# Redesigning a minibinder against a MoaD/ThiS family protein

The starting design was a 93-residue minibinder that laid helices 1 and 4 against the strands and C-terminal tail of its target, a MoaD/ThiS family protein from a Deltaproteobacteria bacterium.

Target: MARVRVKLAGMIERRMVNQVYEEELEKELRLKELFERLDKKGGRSKRYFKQMLKLPIQPVLLINGEQSDLPEALEKVVKDGDEIALLMPMAGG

Starting design: DDDDDGKSLREMVDDFADFLKLFAEIYKDRNREVAREIEKFIKARGDIKAMARALRELRRAIRKAPPKSRIADVLLASLGWFDDYLRRQRRLD

Here is the predicted structure of the unmutated complex.
């Protein structure tokens, strides 16, 4: 069982988003699977991870404080104690 | 020019402060001066002139920091956006 913390912040389609998620994972998940799980919890209008990853401006992904490259990092397996941040600038669009 | 999403000045400032708190956590172990300048901005809430001054000091501190990173790019862009927002608010008053 892995405990992970995910922070999502920035401007998405003119909305300022600032979310913190704390999850307990019963099985190993890849990062992309974790993001899909979090989007499902948010409901239809709050699919933030899907929206951020589709934008032409590439977000900054931090895993335990270190920048990781997208999209490659989406395949990484999430470990117990991981802190993950996905950051977009505050800007129009 | 731009709509502020129907948010009041106070709401927008609080949301931006929450965004900056994420960066204060990131910079705590990277650059104490930047982290301190973020805290000064958060403390300056409620006074537009104090906030504008704090933004300038924070941007200066980031630009003095060691080599460019995408994290610094995100933060600098966001500070620029918010500085423009504050200037527009002062003109409307």
């Amino acid at each position: 069982m892995a405990r992970v913390r995910v922070k999502l912040a920035g401007m998405i389609e003119r909305r300022m988003v600032n979310q913190v998620y704390e999850e307990e994972l019963e099985k190993e998940l890849r990062l992309k699977e974790l993001f899909e799980r979090l989007d499902k919890k948010g409901g239809r209008s709050k699919r933030y991870f899907k929206q951020m990853l589709k934008l032409p401006i590439q977000p900054v992904l931090l895993i335990n404080g270190e920048q990781s490259d997208l999209p490659e990092a989406l395949e990484k397996v999430v470990k117990d104690g991981d802190e993950i941040a996905l950051l977009m600038p505050m800007a129009g669009g | 020019d731009d709509d502020d999403d129907g948010k009041s000045l106070r709401e927008m400032v609080d949301d931006f402060a929450d965004f900056l708190k994420l960066f204060a956590e990131i910079y705590k172990d990277r650059n104490r001066e930047v982290a301190r300048e973020i805290e000064k901005f958060i403390k300056a809430r409620g006074d537009i002139k104090a906030m504008a001054r704090a933004l300038r000091e924070l941007r200066r501190a980031i630009r003095k920091a060691p080599p460019k990173s995408r994290i610094a790019d995100v933060l600098l862009a966001s500070l620029g956006w918010f500085d423009d927002y504050l200037r527009r608010q002062r003109r409307l008053d």

On binder helix 1, Phe16 and Phe19 met target Met90, Phe23 met target Leu87, and Ile26 met target Leu62. Helix 4 ran from Arg70, beside target Gln58, to Trp81, among target Met11, Met16 and Met90. Residues below belong to the binder unless marked as the target's.

All structures and binding outcomes were computed, and none was measured.

## Asp4→Tyr + Val74→Leu

Asp4, in the N-terminal loop, had no lasting contact, while Val74 touched target Val60 and Pro89. With both changes, the complex was predicted to be more stable, and this mutant became the best design so far.

Tyr4 lay against target Met11 and Arg14, forming a backbone hydrogen bond with the latter, and Leu74 additionally reached target Leu87 and Met88. Asp5 gained a salt bridge to target Arg14. Both larger side chains probably buried more surface, but their contributions were not separated.

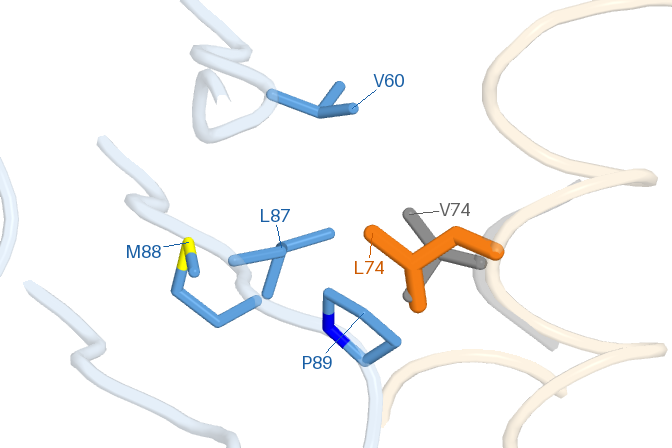
Val74→Leu beside target Val60, Leu87, Met88 and Pro89, with the old side chain gray, the new one orange and target residues blue. Throughout, dashed lines are the polar contacts of just the one model drawn; the discussion ignores those that don't recur across predictions.

## Asp3→Thr

Asp3, in the loop, formed a salt bridge with target Arg14. After the change, predicted affinity was higher, and Thr3 was kept.

Threonine still touched target Arg14, and Asp2 gained a salt bridge to target Arg15. Removing one of several crowded acids may have let the loop settle better.

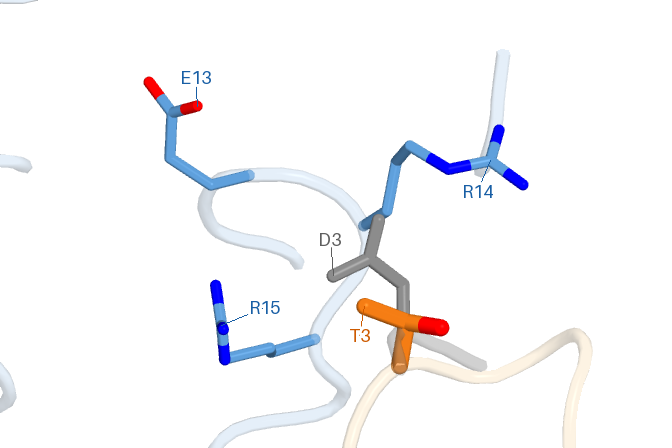
Asp3→Thr near target Glu13, Arg14 and Arg15.

## Tyr4→Ser + Trp81→Leu

Both rings touched target Met11, Met16 and Gly92. Of this mutant and the best design so far, the latter was by far the better predicted binder.

Ser4 only grazed target Gly93, and Leu81 retained only target Ala91. The binder shifted, and Asp2 and Thr3 left the target's arginines. Losing both rings probably uncovered the methionine-rich patch.

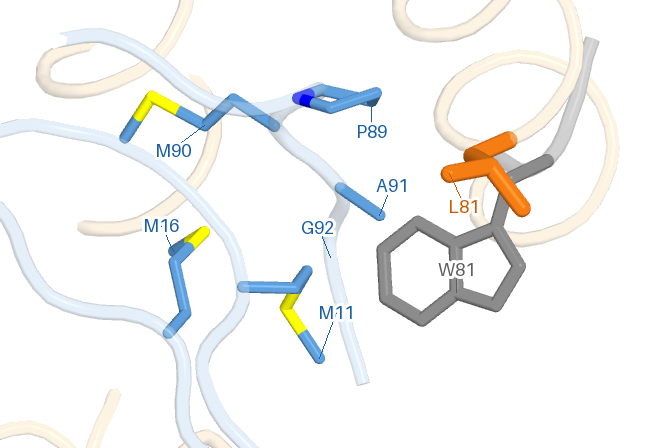
Trp81→Leu near target Met11, Met16, Met90 and Ala91.

## Asp18→Asn + Trp81→Ser

Asp18, on helix 1, made a backbone hydrogen bond with target Asn18, while Trp81 covered the target's methionines. With these changes, the modelled complex was much less stable.

Binder Asn18 scarcely reached target Asn18, and Ser81 touched only target Ala91. Either loss could have contributed.

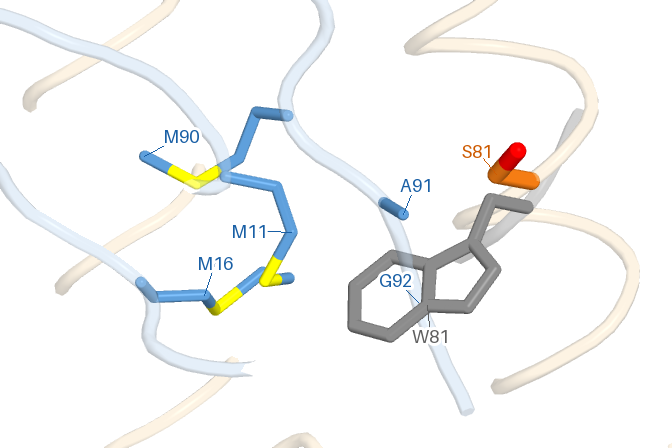
Trp81→Ser beside target Met11, Met16, Met90 and Ala91.

## Trp81→Ser

Trp81 spanned target Met11, Met16, Met90, Ala91 and Gly92. After this change alone, computed affinity was far lower.

Serine kept only target Ala91, and Asp2 and Thr3 again lost their contacts. Removing the tryptophan was thus enough for a large loss, probably because a small polar group cannot replace a broad ring against methionines.

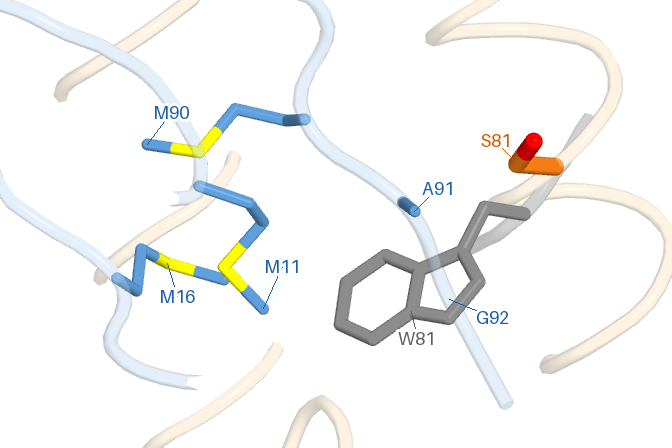
Trp81→Ser with target Met11, Met16, Met90, Ala91 and Gly92.

## Thr3→Glu + Trp81→Phe

Thr3 rested on target Arg14, and Trp81 on the methionine patch. Between this mutant and the best design so far, the prediction favored the existing design.

Glu3 still touched target Arg14, but Asp2 lost target Arg15. Phe81 kept the tryptophan's partners except target Met16, which may explain why the loss was milder than in the mutants with leucine or serine here.

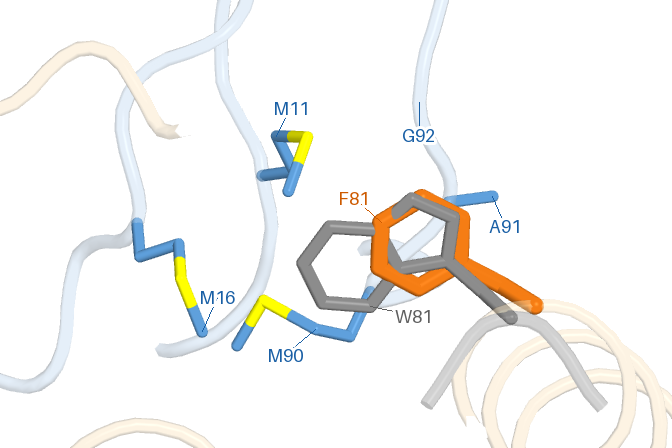
Trp81→Phe near target Met11, Met16 and Met90.

## Phe23→Tyr

Phe23 leaned on target Leu87. With tyrosine there, the complex was expected to be far less stable.

The ring still met target Leu87, but Tyr4 lost target Met16 and Gly92, and Arg70 lost target Gln67. The added hydroxyl may have been too polar or bulky for this nonpolar site.

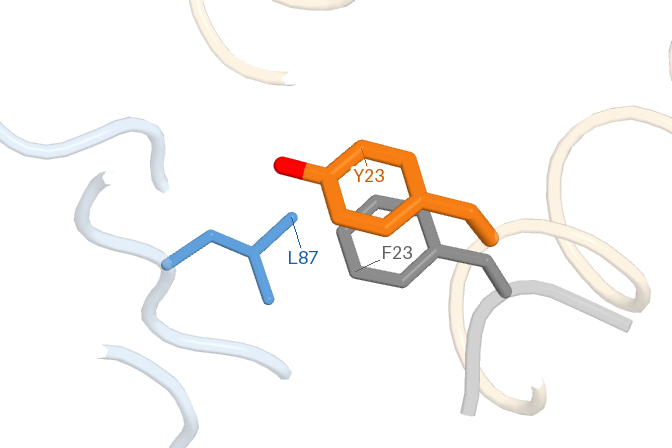
Phe23→Tyr beside target Leu87.

## Phe19→Ile

Phe19 sat against target Ala9 and Met90. After the change, predicted affinity fell sharply.

Isoleucine kept both partners and added target Met16 and Asn18, while Asp2 and Thr3 lost their hold. A branched side chain perhaps fitted less well than a flat ring, despite having more neighbors.

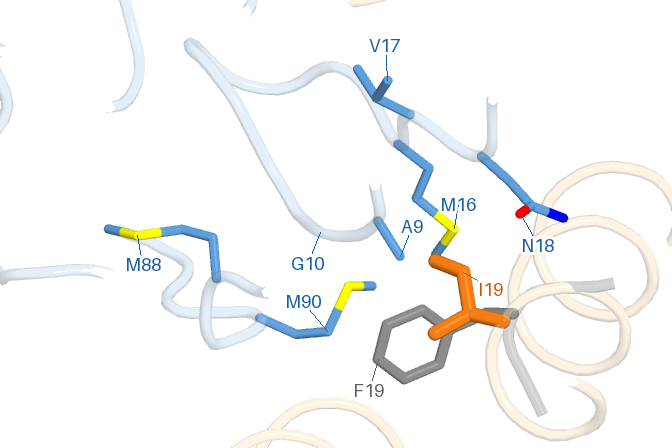
Phe19→Ile near target Ala9, Met16, Asn18 and Met90.

## Phe19→Trp + Glu25→Ala

Phe19 touched target Ala9 and Met90, and Glu25, farther along helix 1, formed a salt bridge with target Lys7. Of the two designs, the best so far was the much stronger predicted binder.

Trp19 added a hydrogen bond to the backbone of target Met88, but Ala25 lost the salt bridge, and Arg70, Leu74 and Trp81 gave up some packing. Crowding by the larger ring, the missing charge, or both may have been responsible.

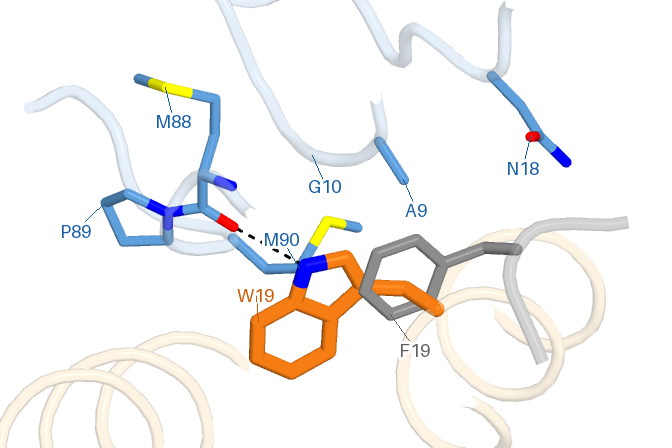
Phe19→Trp near target Ala9, Met88, Pro89 and Met90.

## Lys7→Glu

The binder's Lys7, in the loop, just brushed target Met16. With glutamate there, the computed complex was much less stable.

Glu7 found no lasting partner, and Asp2 and Thr3 left target Arg15 and Arg14. Another negative charge may have disturbed an already acidic loop.

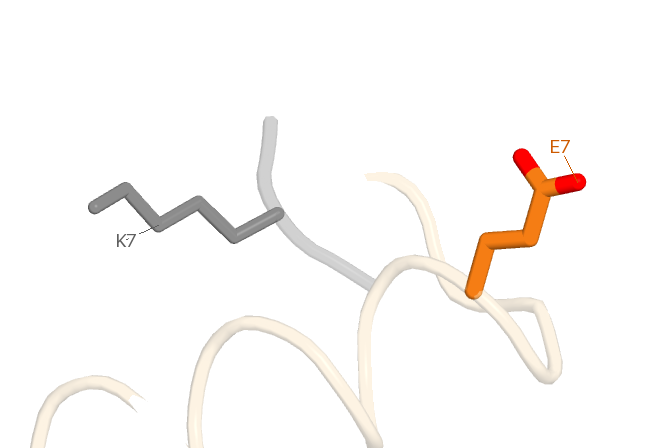
Lys7→Glu, with the old binder laid onto the new pose and no target residue close enough to draw.

## Phe23→Tyr + Arg30→His

Phe23 touched target Leu87, and Arg30, also on helix 1, hydrogen-bonded to the backbone of target Gly65. After both changes, modelled affinity was far lower.

Tyr23 kept its neighbor, but the shorter His30 made no steady contact. Because Tyr23 alone had been very costly, the effect of His30 remained unclear.

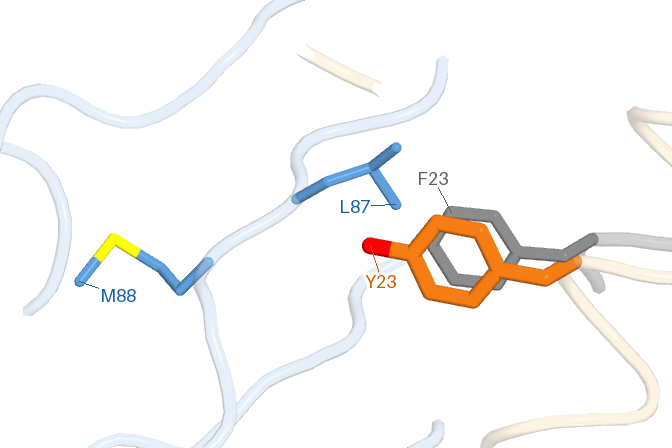
Phe23→Tyr beside target Leu87 and Met88.

## Thr3→Glu + Ala77→Leu

Thr3 touched target Arg14, while Ala77 on helix 4 grazed target Pro89. Compared with the best design so far, the mutant was the weaker predicted binder.

Leu77 settled against target Pro89 and Glu3 stayed on target Arg14, but Asp2 lost its salt bridge. The added packing apparently did not offset the costs of the pair.

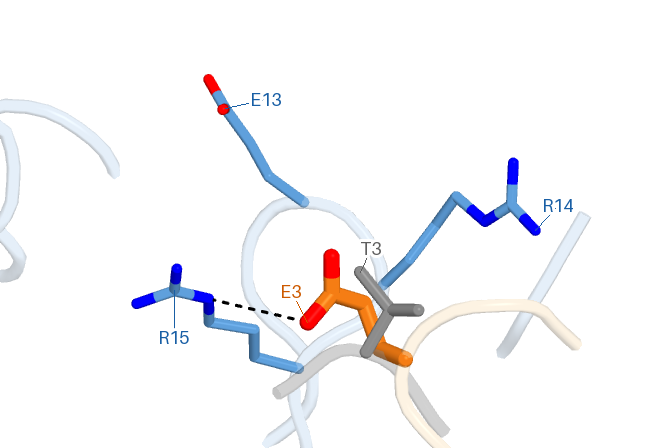
Thr3→Glu near target Glu13, Arg14 and Arg15.

## Leu74→Tyr

Leu74 nestled among target Val60, Leu87, Met88 and Pro89. With this change, the complex was predicted to be far less stable.

Tyrosine hydrogen-bonded to the backbone of target Gln58 but lost target Leu87, and the binder's loop shed contacts. The ring was probably too long for this hydrophobic site.

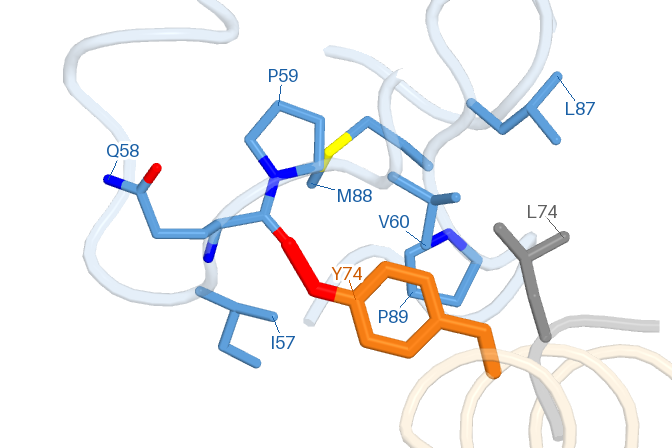
Leu74→Tyr near target Gln58, Val60, Leu87 and Pro89.

## Glu25→Asp

Glu25 paired with target Lys7. After the change, computed affinity was about the same, and Glu25 stayed.

Aspartate preserved the salt bridge, suggesting that the flexible lysine could accommodate either length of acid.

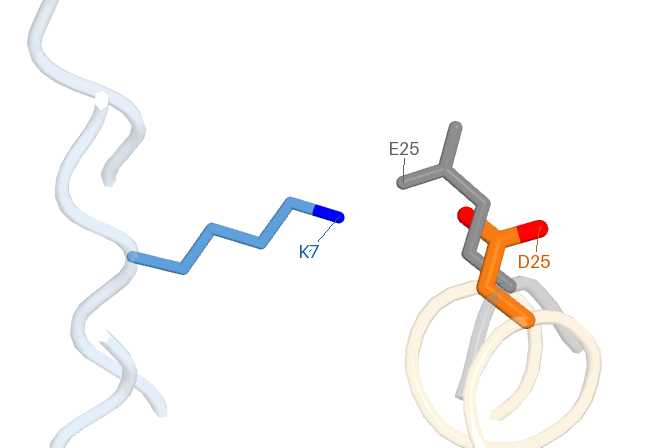
Glu25→Asp beside target Lys7.

## Asp5→Glu

Asp5, in the loop, formed a salt bridge with target Arg14. Of the two designs, the mutant was the better predicted binder and became the best design so far.

Glu5 kept the bridge, and binder Lys7 now rested against target Met16. The longer acid may have allowed the same pairing with less strain.

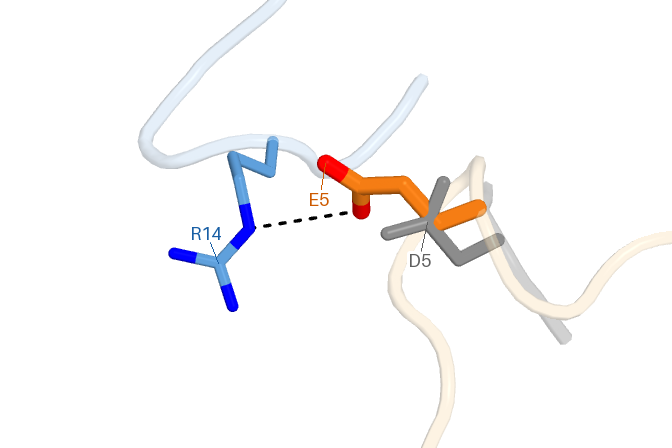
Asp5→Glu beside target Arg14.

## Trp81→Ser with Glu5 in place

Trp81 still covered target Met11, Met16 and Met90 through Gly92. With serine substituted, the modelled complex was far less stable.

Ser81 again reached only target Ala91. The altered loop apparently could not compensate for the missing ring.

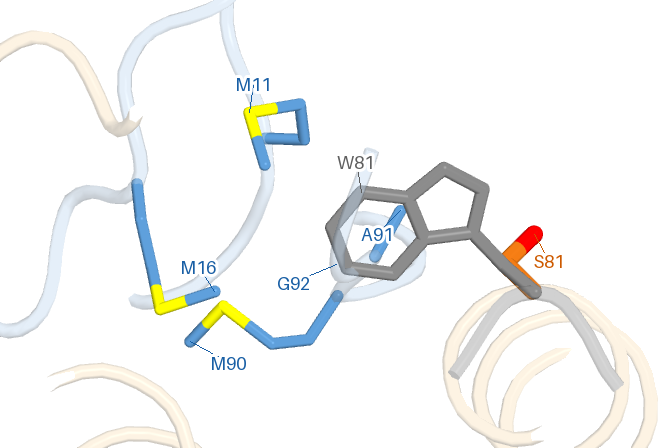
Trp81→Ser near target Met11, Met16, Met90 and Ala91.

## Asp18→Gln + Phe23→Met

Asp18 made its backbone hydrogen bond with target Asn18, and Phe23 touched target Leu87. After both changes, predicted affinity was higher, and both were carried forward.

Gln18 lay against target Asn18, whereas Met23 hardly reached target Leu87. Phe16 gained target Met16, Phe19 gained a backbone hydrogen bond with target Asn18, and Leu22 moved from target Lys7 to target Val20. Helix 1 seemed to have reseated, though neither change could be credited alone.

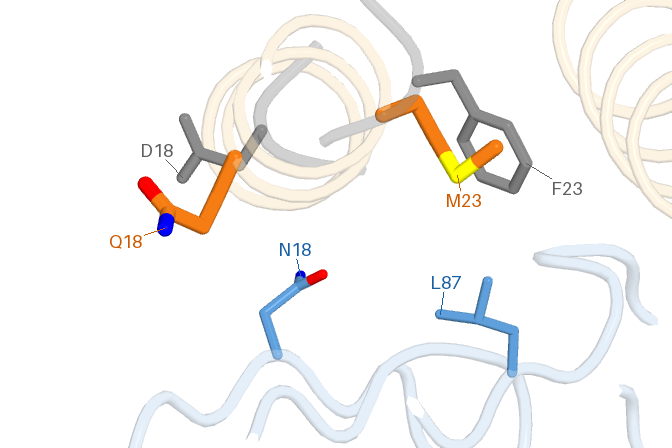
Asp18→Gln + Phe23→Met with target Asn18 and Leu87.

## Lys7→Met

Binder Lys7 rested on target Met16. Neither this mutant nor the best design so far was the clearly better predicted binder, so lysine stayed.

Methionine made the same contact. Together with the glutamate result, this suggested that avoiding a negative charge here mattered more than keeping a positive one.

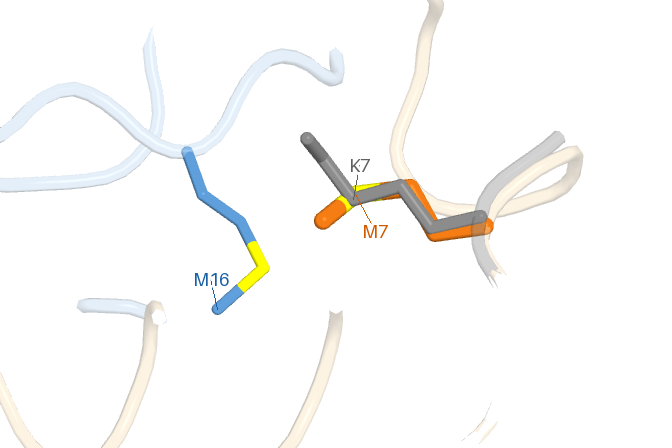
Lys7→Met beside target Met16.

## Thr3→Glu

Thr3 touched target Arg14. With this change alone, the complex was expected to be about as stable as before, and Thr3 was retained.

Glu3 gained a salt bridge to target Arg14 and Asp1 a backbone hydrogen bond with target Arg15, but Asp2 lost its bridge. These effects probably offset one another.

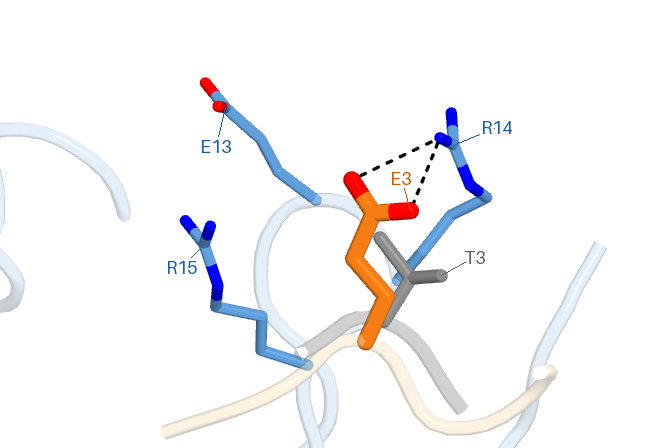
Thr3→Glu with target Glu13, Arg14 and Arg15.

## The final design and what the target favors

The best design overall carried Asp3→Thr + Asp4→Tyr + Asp5→Glu + Asp18→Gln + Phe23→Met + Val74→Leu and was predicted to bind far better than the starting design.

Final design: DDTYEGKSLREMVDDFAQFLKLMAEIYKDRNREVAREIEKFIKARGDIKAMARALRELRRAIRKAPPKSRIADLLLASLGWFDDYLRRQRRLD

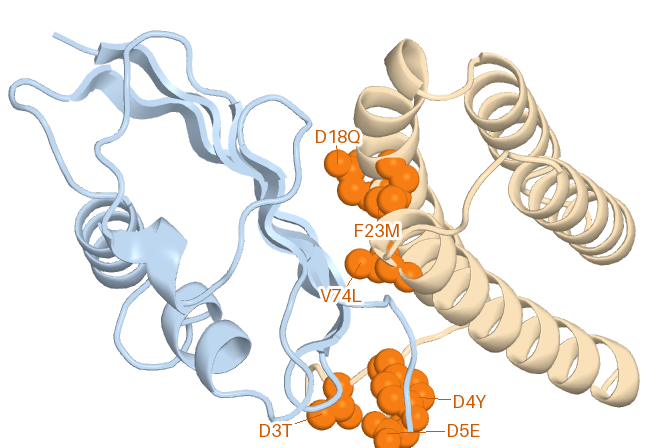
The whole final complex, with the target pale blue, the binder pale orange and side chains that differ from the start as orange spheres.

The predictions favored a closely fitted hydrophobic center: tryptophan at binder position 81 over the target's methionines, phenylalanine at 19 against target Ala9 and Met90, and leucine at 74 against target Val60 and Leu87. Methionine at 23 was favored together with glutamine at 18, as was tyrosine at 4 together with Leu74.

Around that center, they favored threonine at 3 and glutamate at 5 beside target Arg14, and accepted either acid at 25 opposite target Lys7. They argued against smaller side chains at 81, isoleucine at 19, tyrosine at 23 or 74, and glutamate at binder position 7.